# Antibody Fv design against a FeoA family protein

A leucine in a proline-containing loop marks this site on the FeoA family protein of Candidatus Colimorpha enterica. All structures and binding effects here are model predictions, not experimental findings.

Target sequence: MTRKMSELKPGQSGRVTELHNTGDIRRRLLDLGFTPGSVVRCIGKSPLGDPTAFSVKGTVIAVRRADSEKITVAAEERKDNYR

Starting Fv: VH: QVQLQQPGSELVRPGASVKLSCKASGYTPTYNVYHWVKQRPGQGLEWIGNISRTLGETNYNEKFKRKATLTVDTSSNTAYMELSSLTSEDSAVYFCTVLEMGYWGQGTSVTVSS VL: DVVMTQTPLSLPVSLGDQASISCRSSQSLLDSNGDTFLHWYLQKPGQSPKLLIYKASNRASGVPDRFSGSGSGTDFTLKISRVEAEDLGVYFCSQNKDEAVTFGGGTKLEIK

In silico complex, binder last:
């Protein structure tokens, strides 16, 4: 089951499936680690409700809704290391 | 607390360009989108656009797309706005702001005078 | 673009009065997550705007409880229960729902 990265609430995680972003923004998102297979976690929203901070590959990145809504994620199933 | 430092004033000639700076100091917040806002004397606030520090992505008010160019220098933690082809209509105070966090610079007064 | 319409343009008051300022948006400011992207600022002469209320009803840090915000969808109100001299200035509403930030035209709160 996939959903938009913009729909993650604080504390929720997802695994990136697709990016529909284009141009330089797509390249930069990929460079920052928003790549298919990467796990992202929603850290929190700014006081005015946008942008949202996401953790990816150990870095916290603020991403605007216009960009995060173009990234799809799948449910992250690992909660503990069950191998 | 983040502080946004802007020069107090700039005096420029019609037809020239000016590059306004906004240096962020203090704790660097996670939410690094820098906005620019124009206010002519005795008038309201006009949003010019914003830039993501991390992504470099810009978003412009259509009215300002051919007037303003936003950049950021991450090594100096400084946002810039260049205003081109200046006319008297560009005389205003220009604020930089991390709008979503409530941090505002004190503004730069730009005067375009022959 | 979302158009923000404020009324009144000027609001003369006596100190101690209740004041009420209206802001109307041309589109709903409520998003699918239940957040309302409507905010209020006060700008005193020679100063930058200062955030008073965010997301329609939440007071920013250090804002006295005599300030309250209400409304939903497209119609919003800022109330000051007892106006003090430090409350005088120009009040702006704003929205940031759809990437382009827009501001209301402002309401000048001034002494009669």
């Amino acid at each position: 089951m996939t959903r938009k990265m913009s729909e993650l609430k604080p504390g929720q995680s997802g695994r990136v499936t697709e990016l529909h972003n284009t141009g330089d923004i797509r390249r930069r998102l990929l460079d920052l680690g928003f790549t298919p297979g990467s796990v992202v976690r929603c850290i929190g929203k700014s006081p005015l409700g946008d942008p949202t901070a996401f953790s990816v590959k150990g870095t916290v990145i603020a991403v605007r809704r216009a960009d995060s809504e173009k990234i799809t994620v799948a449910a992250e199933e690992r909660k503990d290391n069950y191998r | 607390q983040v502080q946004l430092q802007q020069p107090g004033s700039e005096l420029v000639r019609p037809g020239a360009s000016v590059k306004l700076s906004c240096k962020a100091s203090g704790y660097t917040p996670t939410y690094n989108v820098y906005h620019w806002v124009k206010q002519r004397p005795g008038q309201g606030l006009e949003w010019i656009g914003n830039i993501s520090r991390t992504l470099g992505e810009t978003n412009y008010n259509e009215k300002f797309k051919r007037k303003a160019t936003l950049t950021v220098d991450t090594s100096s933690n400084t946002a810039y706005m260049e205003l081109s082809s200046l006319t008297s209509e560009d005389s205003a105070v220009y604020f930089c702001t991390v709008l979503e966090m409530g941090y505002w610079g004190q503004g730069t007064s730009v005067t375009v005078s022959s | 673009d979302v158009v923000m319409t404020q009324t009144p343009l000027s609001l003369p008051v006596s100190l101690g009065d209740q004041a009420s300022i209206s802001c109307r948006s041309s589109q709903s400011l409520l998003d699918s997550n239940g957040d309302t992207f409507l905010h209020w600022y006060l700008q005193k002469p020679g100063q930058s705007p200062k955030l008073l209320i965010y997301k329609a009803s939440n007071r920013a840090s250090g804002v006295p409880d005599r300030f309250s915000g209400s409304g939903s969808g497209t119609d919003f109100t800022l109330k000051i229960s007892r106006v003090e001299a430090e409350d005088l200035g120009v009040y702006f509403c704003s929205q940031n729902k759809d990437e382009a930030v827009t501001f209301g035209g402002g309401t000048k709160l001034e002494i009669k």

Numbering is sequential along each chain. HC and LC mark the antibody's heavy and light chains, and unprefixed residues belong to the target. At the start, HC E100 and LC H39, L51, Y54 and K55 surrounded the loop leucine, L48, while CDR-H2 lay against I25, L29 and L32. Each mutant was compared with the working design, the best so far.

1. HC L99G with LC E99D was predicted to bind worse. HC L99 had grazed L48, and LC E99 had rested on A66. Both edits shortened side chains and may have loosened the fit, but the mutant could not be placed reliably and neither edit was isolated.

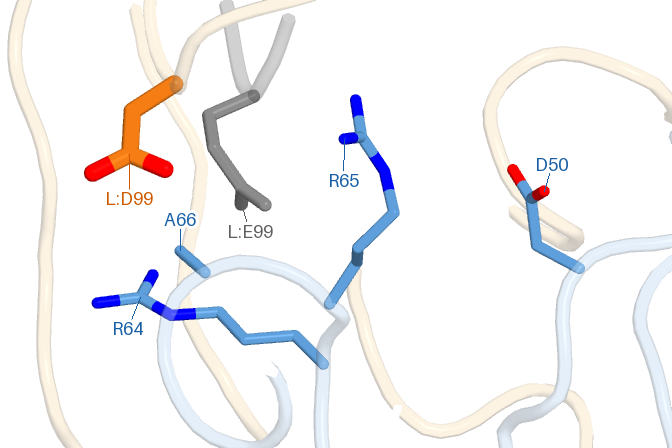
LC E99D near target D50, R64, R65 and A66, with the old side chain gray, the new one orange and target residues blue. The close-ups each come from a single predicted structure, whose polar contacts are dashed; a bond that most other predictions lack is treated as absent in the text.

2. HC I51F/L99G was computed to be strongly unfavorable. The original residues had only brushed R64 and L48, respectively, and the mutant's binding mode was uncertain. The added ring might have crowded CDR-H2, while glycine might have left CDR-H3 too flexible.

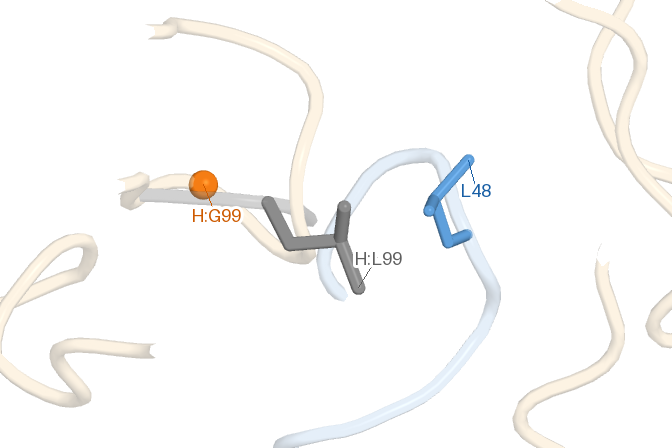
HC L99G beside target L48, with the mutant laid onto the earlier design's pose.

3. LC N96V was predicted to bind much worse. The CDR-L3 asparagine had made marginal contact with L48 and D50, too little to explain the loss. No dependable complex emerged with valine, which is branched and lacks the amide's hydrogen-bonding groups.

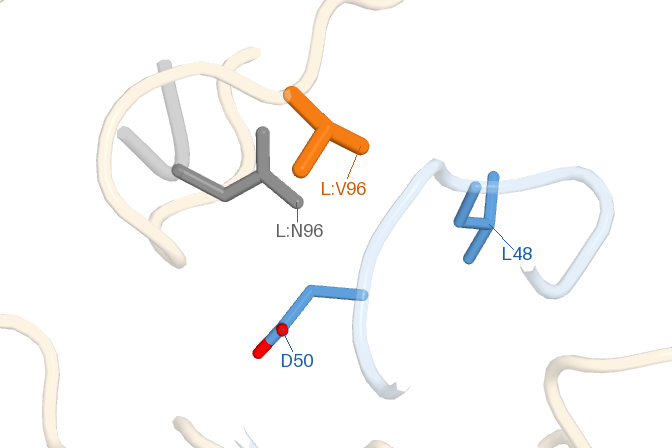
LC N96V beside target L48 and D50.

4. For HC L55Y, the computed effect was very unfavorable. This CDR-H2 leucine had packed against helical L29 and hydrogen-bonded to R28 through its backbone. Tyrosine's position was unresolved, but its rigid ring may have been too large for the space.

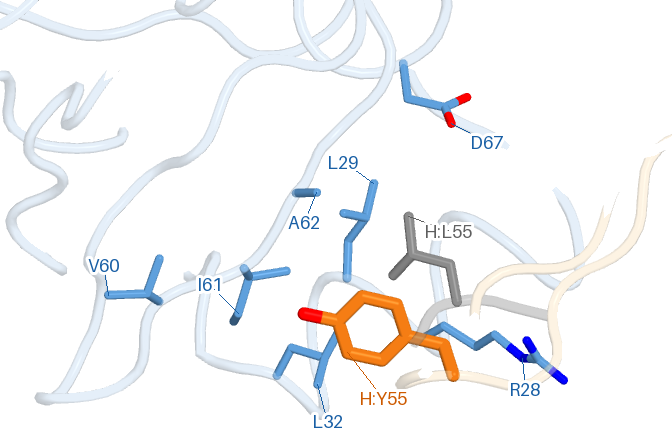
HC L55Y among target R28, L29, L32 and I61.

5. HC Y31P was predicted to bind far worse and gave no trustworthy pose. The CDR-H1 tyrosine had covered G44 to S46 and P51 to A53, hydrogen-bonding to the backbone of G44 and K45. Proline removed that side chain and may also have distorted CDR-H1.

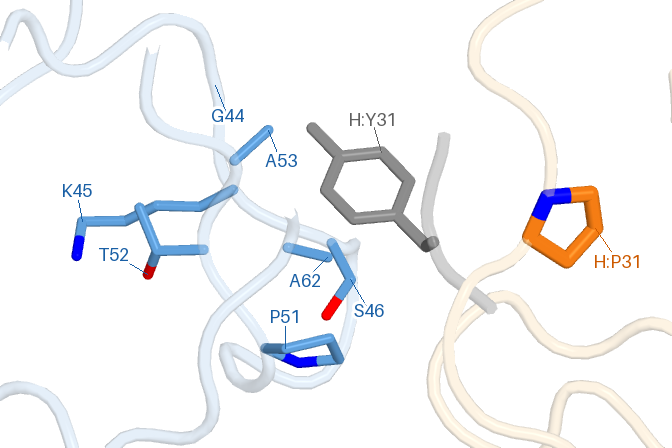
HC Y31P near target G44, K45, S46 and P51.

6. HC L99I/M101T was computed to be unfavorable. In CDR-H3, HC L99 had skimmed L48 and HC M101 had lain against P47. Side chains that branch close to the backbone may follow this loop less well, though the new contacts could not be established.

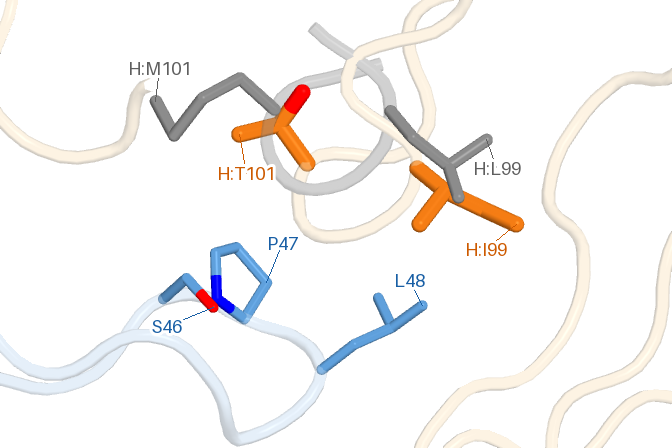
HC L99I/M101T beside target S46, P47 and L48.

7. With LC F37W, the Fv was predicted to bind much worse. The CDR-L1 phenylalanine had sat against G49 and R65. Glycine allows a ring to approach closely, so there may have been little room for tryptophan, whose placement remained unclear.

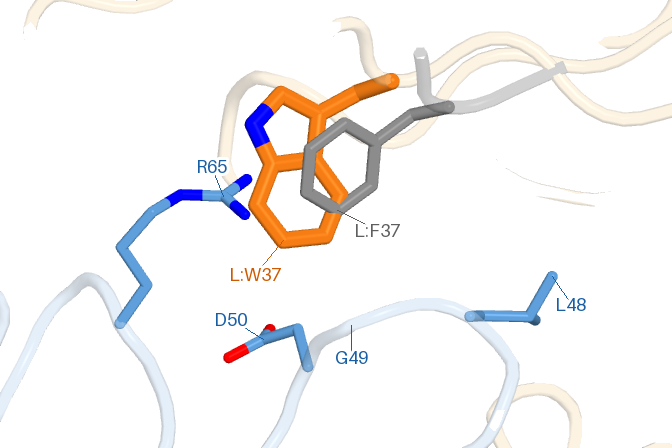
LC F37W near target G49 and R65.

8. HC T30L was predicted to bind better. In CDR-H1, threonine had touched V60, and leucine reached A53 as well. The longer, nonpolar side chain probably covered these hydrophobic strand residues more fully. Although the backbone hydrogen bond from LC K97 to R65 was lost, this mutant became the working design.

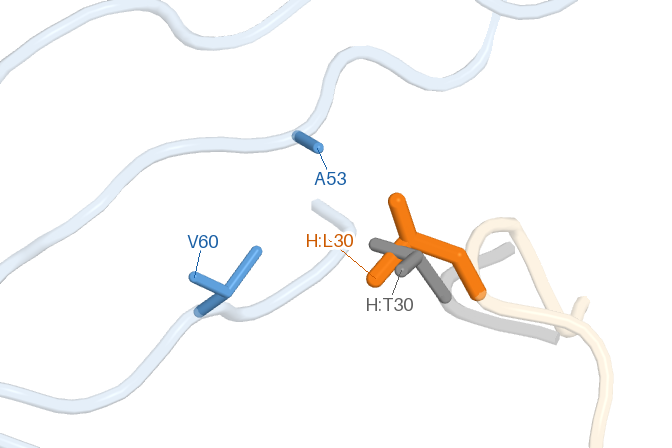
HC T30L beside target A53 and V60.

9. LC K97Y was computed to be unfavorable. The CDR-L3 lysine had no persistent target contact by then, and the mutant restored the backbone hydrogen bond to R65. However, HC Y31 lost its hydrogen bond to G44 and its packing on G44 and K45, suggesting a shift that cost more than it gained.

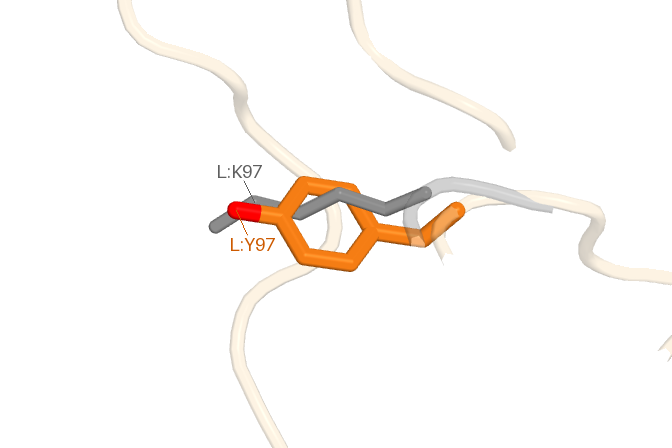
LC K97Y, with no target residue close enough to be drawn.

10. HC Y31A/E100A was predicted to bind far worse, with no reliable docking. HC Y31 had still spanned G44 to S46 and P51 to A53, and HC E100 had packed against L48, D50 and P51. The alanines removed much of the surface facing the target loop, but their separate effects were unknown.

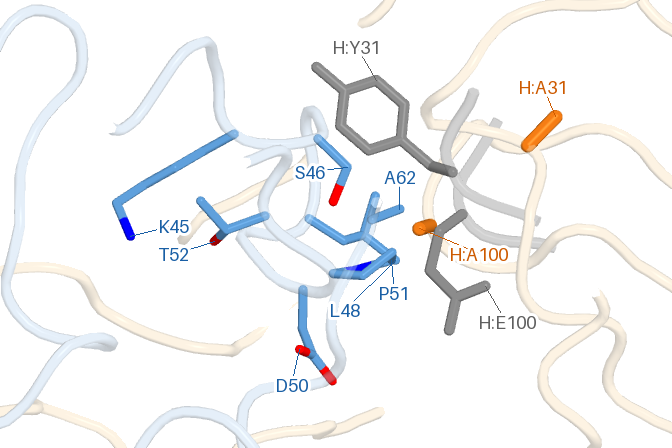
HC Y31A/E100A near target K45, L48, D50 and P51.

11. The computed effect of HC L99E was strongly unfavorable. Leucine had only grazed L48, and glutamate could not be positioned with confidence. A charge next to this hydrophobic contact may be costly, and the glycine and isoleucine mutants were also consistent with a need for leucine's shape.

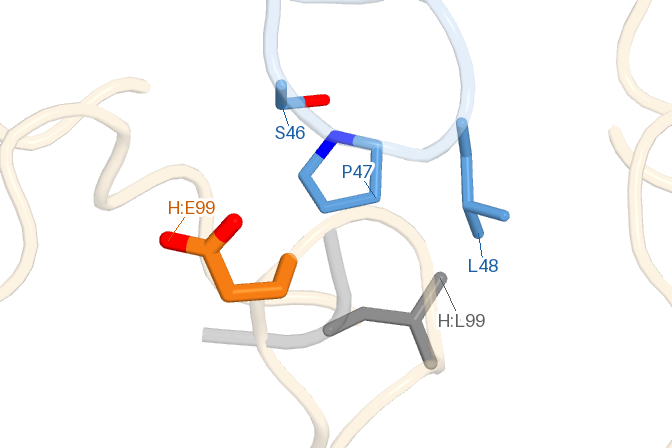
HC L99E near target P47 and L48.

12. LC N96S was predicted to bind much worse and yielded no settled complex. Asparagine's light contact with L48 and D50 again offered little explanation. Since polar serine and nonpolar valine both fared badly, the amide itself may help organize the pocket around L48.

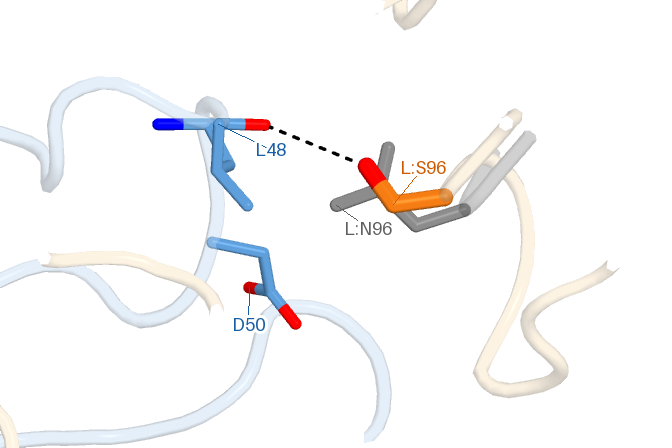
LC N96S beside target L48 and D50.

13. HC E100K was computed to be highly unfavorable. Glutamate had lain against L48, D50 and P51, and lysine's contacts were indeterminate. A positive charge might seem suited to D50, but the result suggested that glutamate's fit or charge mattered more within this pocket.

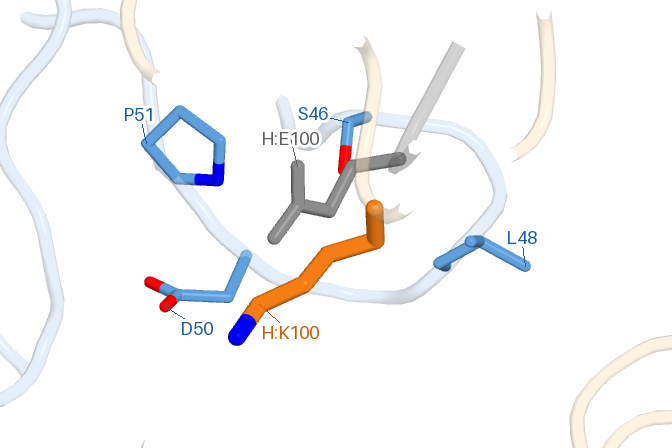
HC E100K among target L48, D50 and P51.

14. HC L55W was predicted to bind far worse. Leucine had nestled against I25 and L29 while keeping its backbone hydrogen bond to R28. As with tyrosine, no credible pose was found, consistent with a space too tight for large aromatics.

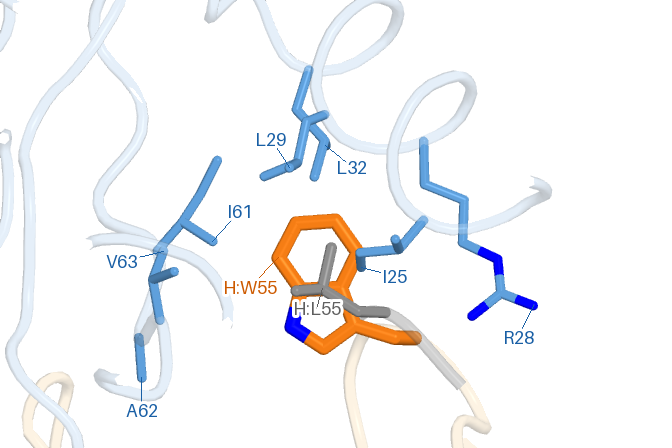
HC L55W among target I25, R28, L29 and L32.

15. HC E57Y was computed to be favorable. The CDR-H2 glutamate had touched I25 and formed a salt bridge and backbone hydrogen bond with R64, but sat close to the like-charged D67. Tyrosine packed on I25 and R64 and presumably relieved that repulsion. Salt bridges appeared from LC E99 to R64 and LC D35 to K45, while HC N50 lost its hydrogen bond to R64 and HC Y31 withdrew from G44 and T52. The edit was carried forward.

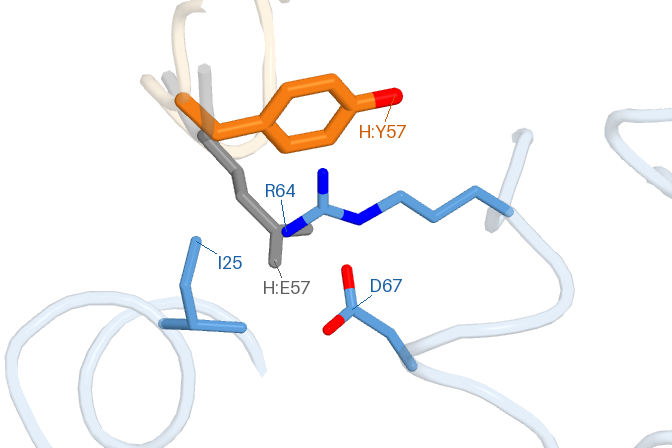
HC E57Y beside target I25, R64 and D67.

16. HC Y31A with LC N33M was predicted to bind better. HC Y31 had by then packed only on P51, and alanine made no lasting contact, but neighboring HC L30 gained S46 and P51. In CDR-L1, asparagine had brushed R65, whereas the longer methionine reached E7. The tyrosine may have become dispensable as the interface shifted, though neither edit could be credited alone. Both were kept.

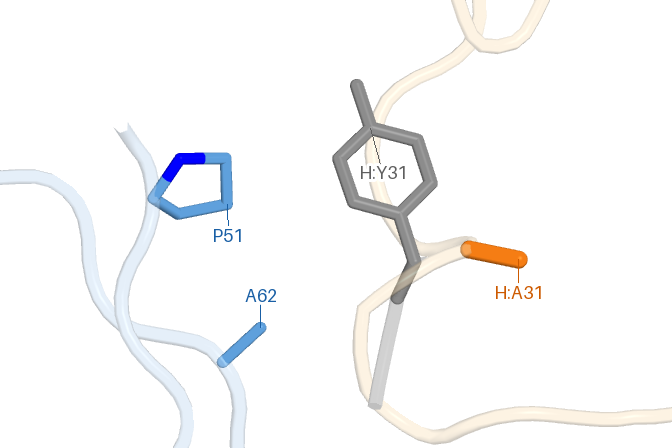
HC Y31A near target P51 and A62.

The best design carried HC T30L/Y31A/E57Y and LC N33M. It was predicted to bind far better than the starting Fv, and its interface was modelled with confidence.

Final Fv: VH: QVQLQQPGSELVRPGASVKLSCKASGYTPLANVYHWVKQRPGQGLEWIGNISRTLGYTNYNEKFKRKATLTVDTSSNTAYMELSSLTSEDSAVYFCTVLEMGYWGQGTSVTVSS VL: DVVMTQTPLSLPVSLGDQASISCRSSQSLLDSMGDTFLHWYLQKPGQSPKLLIYKASNRASGVPDRFSGSGSGTDFTLKISRVEAEDLGVYFCSQNKDEAVTFGGGTKLEIK

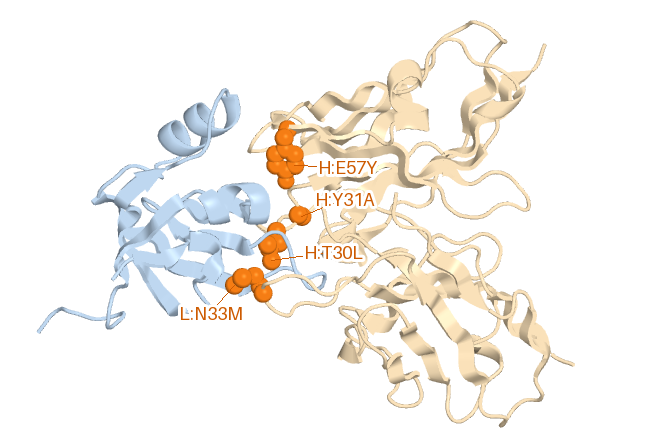
The final complex, with the target pale blue, the binder pale orange and the side chains that differ from the start as orange spheres.

## What the target wants from a binder

The predictions favored a close-fitting pocket for L48, formed by HC L99 and E100 with LC H39, L51, K55 and N96. HC E100 also made a backbone-to-backbone hydrogen bond with L48. On either side, HC M101 and LC Y54 met P47, and LC F37 met G49.

The nearby nonpolar surfaces favored leucine at HC 30, over P51 and A53, and at HC 55, against L29 and V63. An uncharged aromatic at HC 57 suited I25 and R64. Acidic LC D31, D35 and E99 paired with R65, K45 and R64, respectively, although their individual contributions were not isolated. Alanine at HC 31 was favored only alongside LC M33, once HC L30 and Y57 were present.

The predictions argued against larger rings at HC 55 or LC 37, proline at HC 31, tyrosine at LC 97 and an acid close to D67. They also disfavored every tested replacement of HC L99, HC E100 and LC N96, so even light contacts around L48 appeared worth preserving.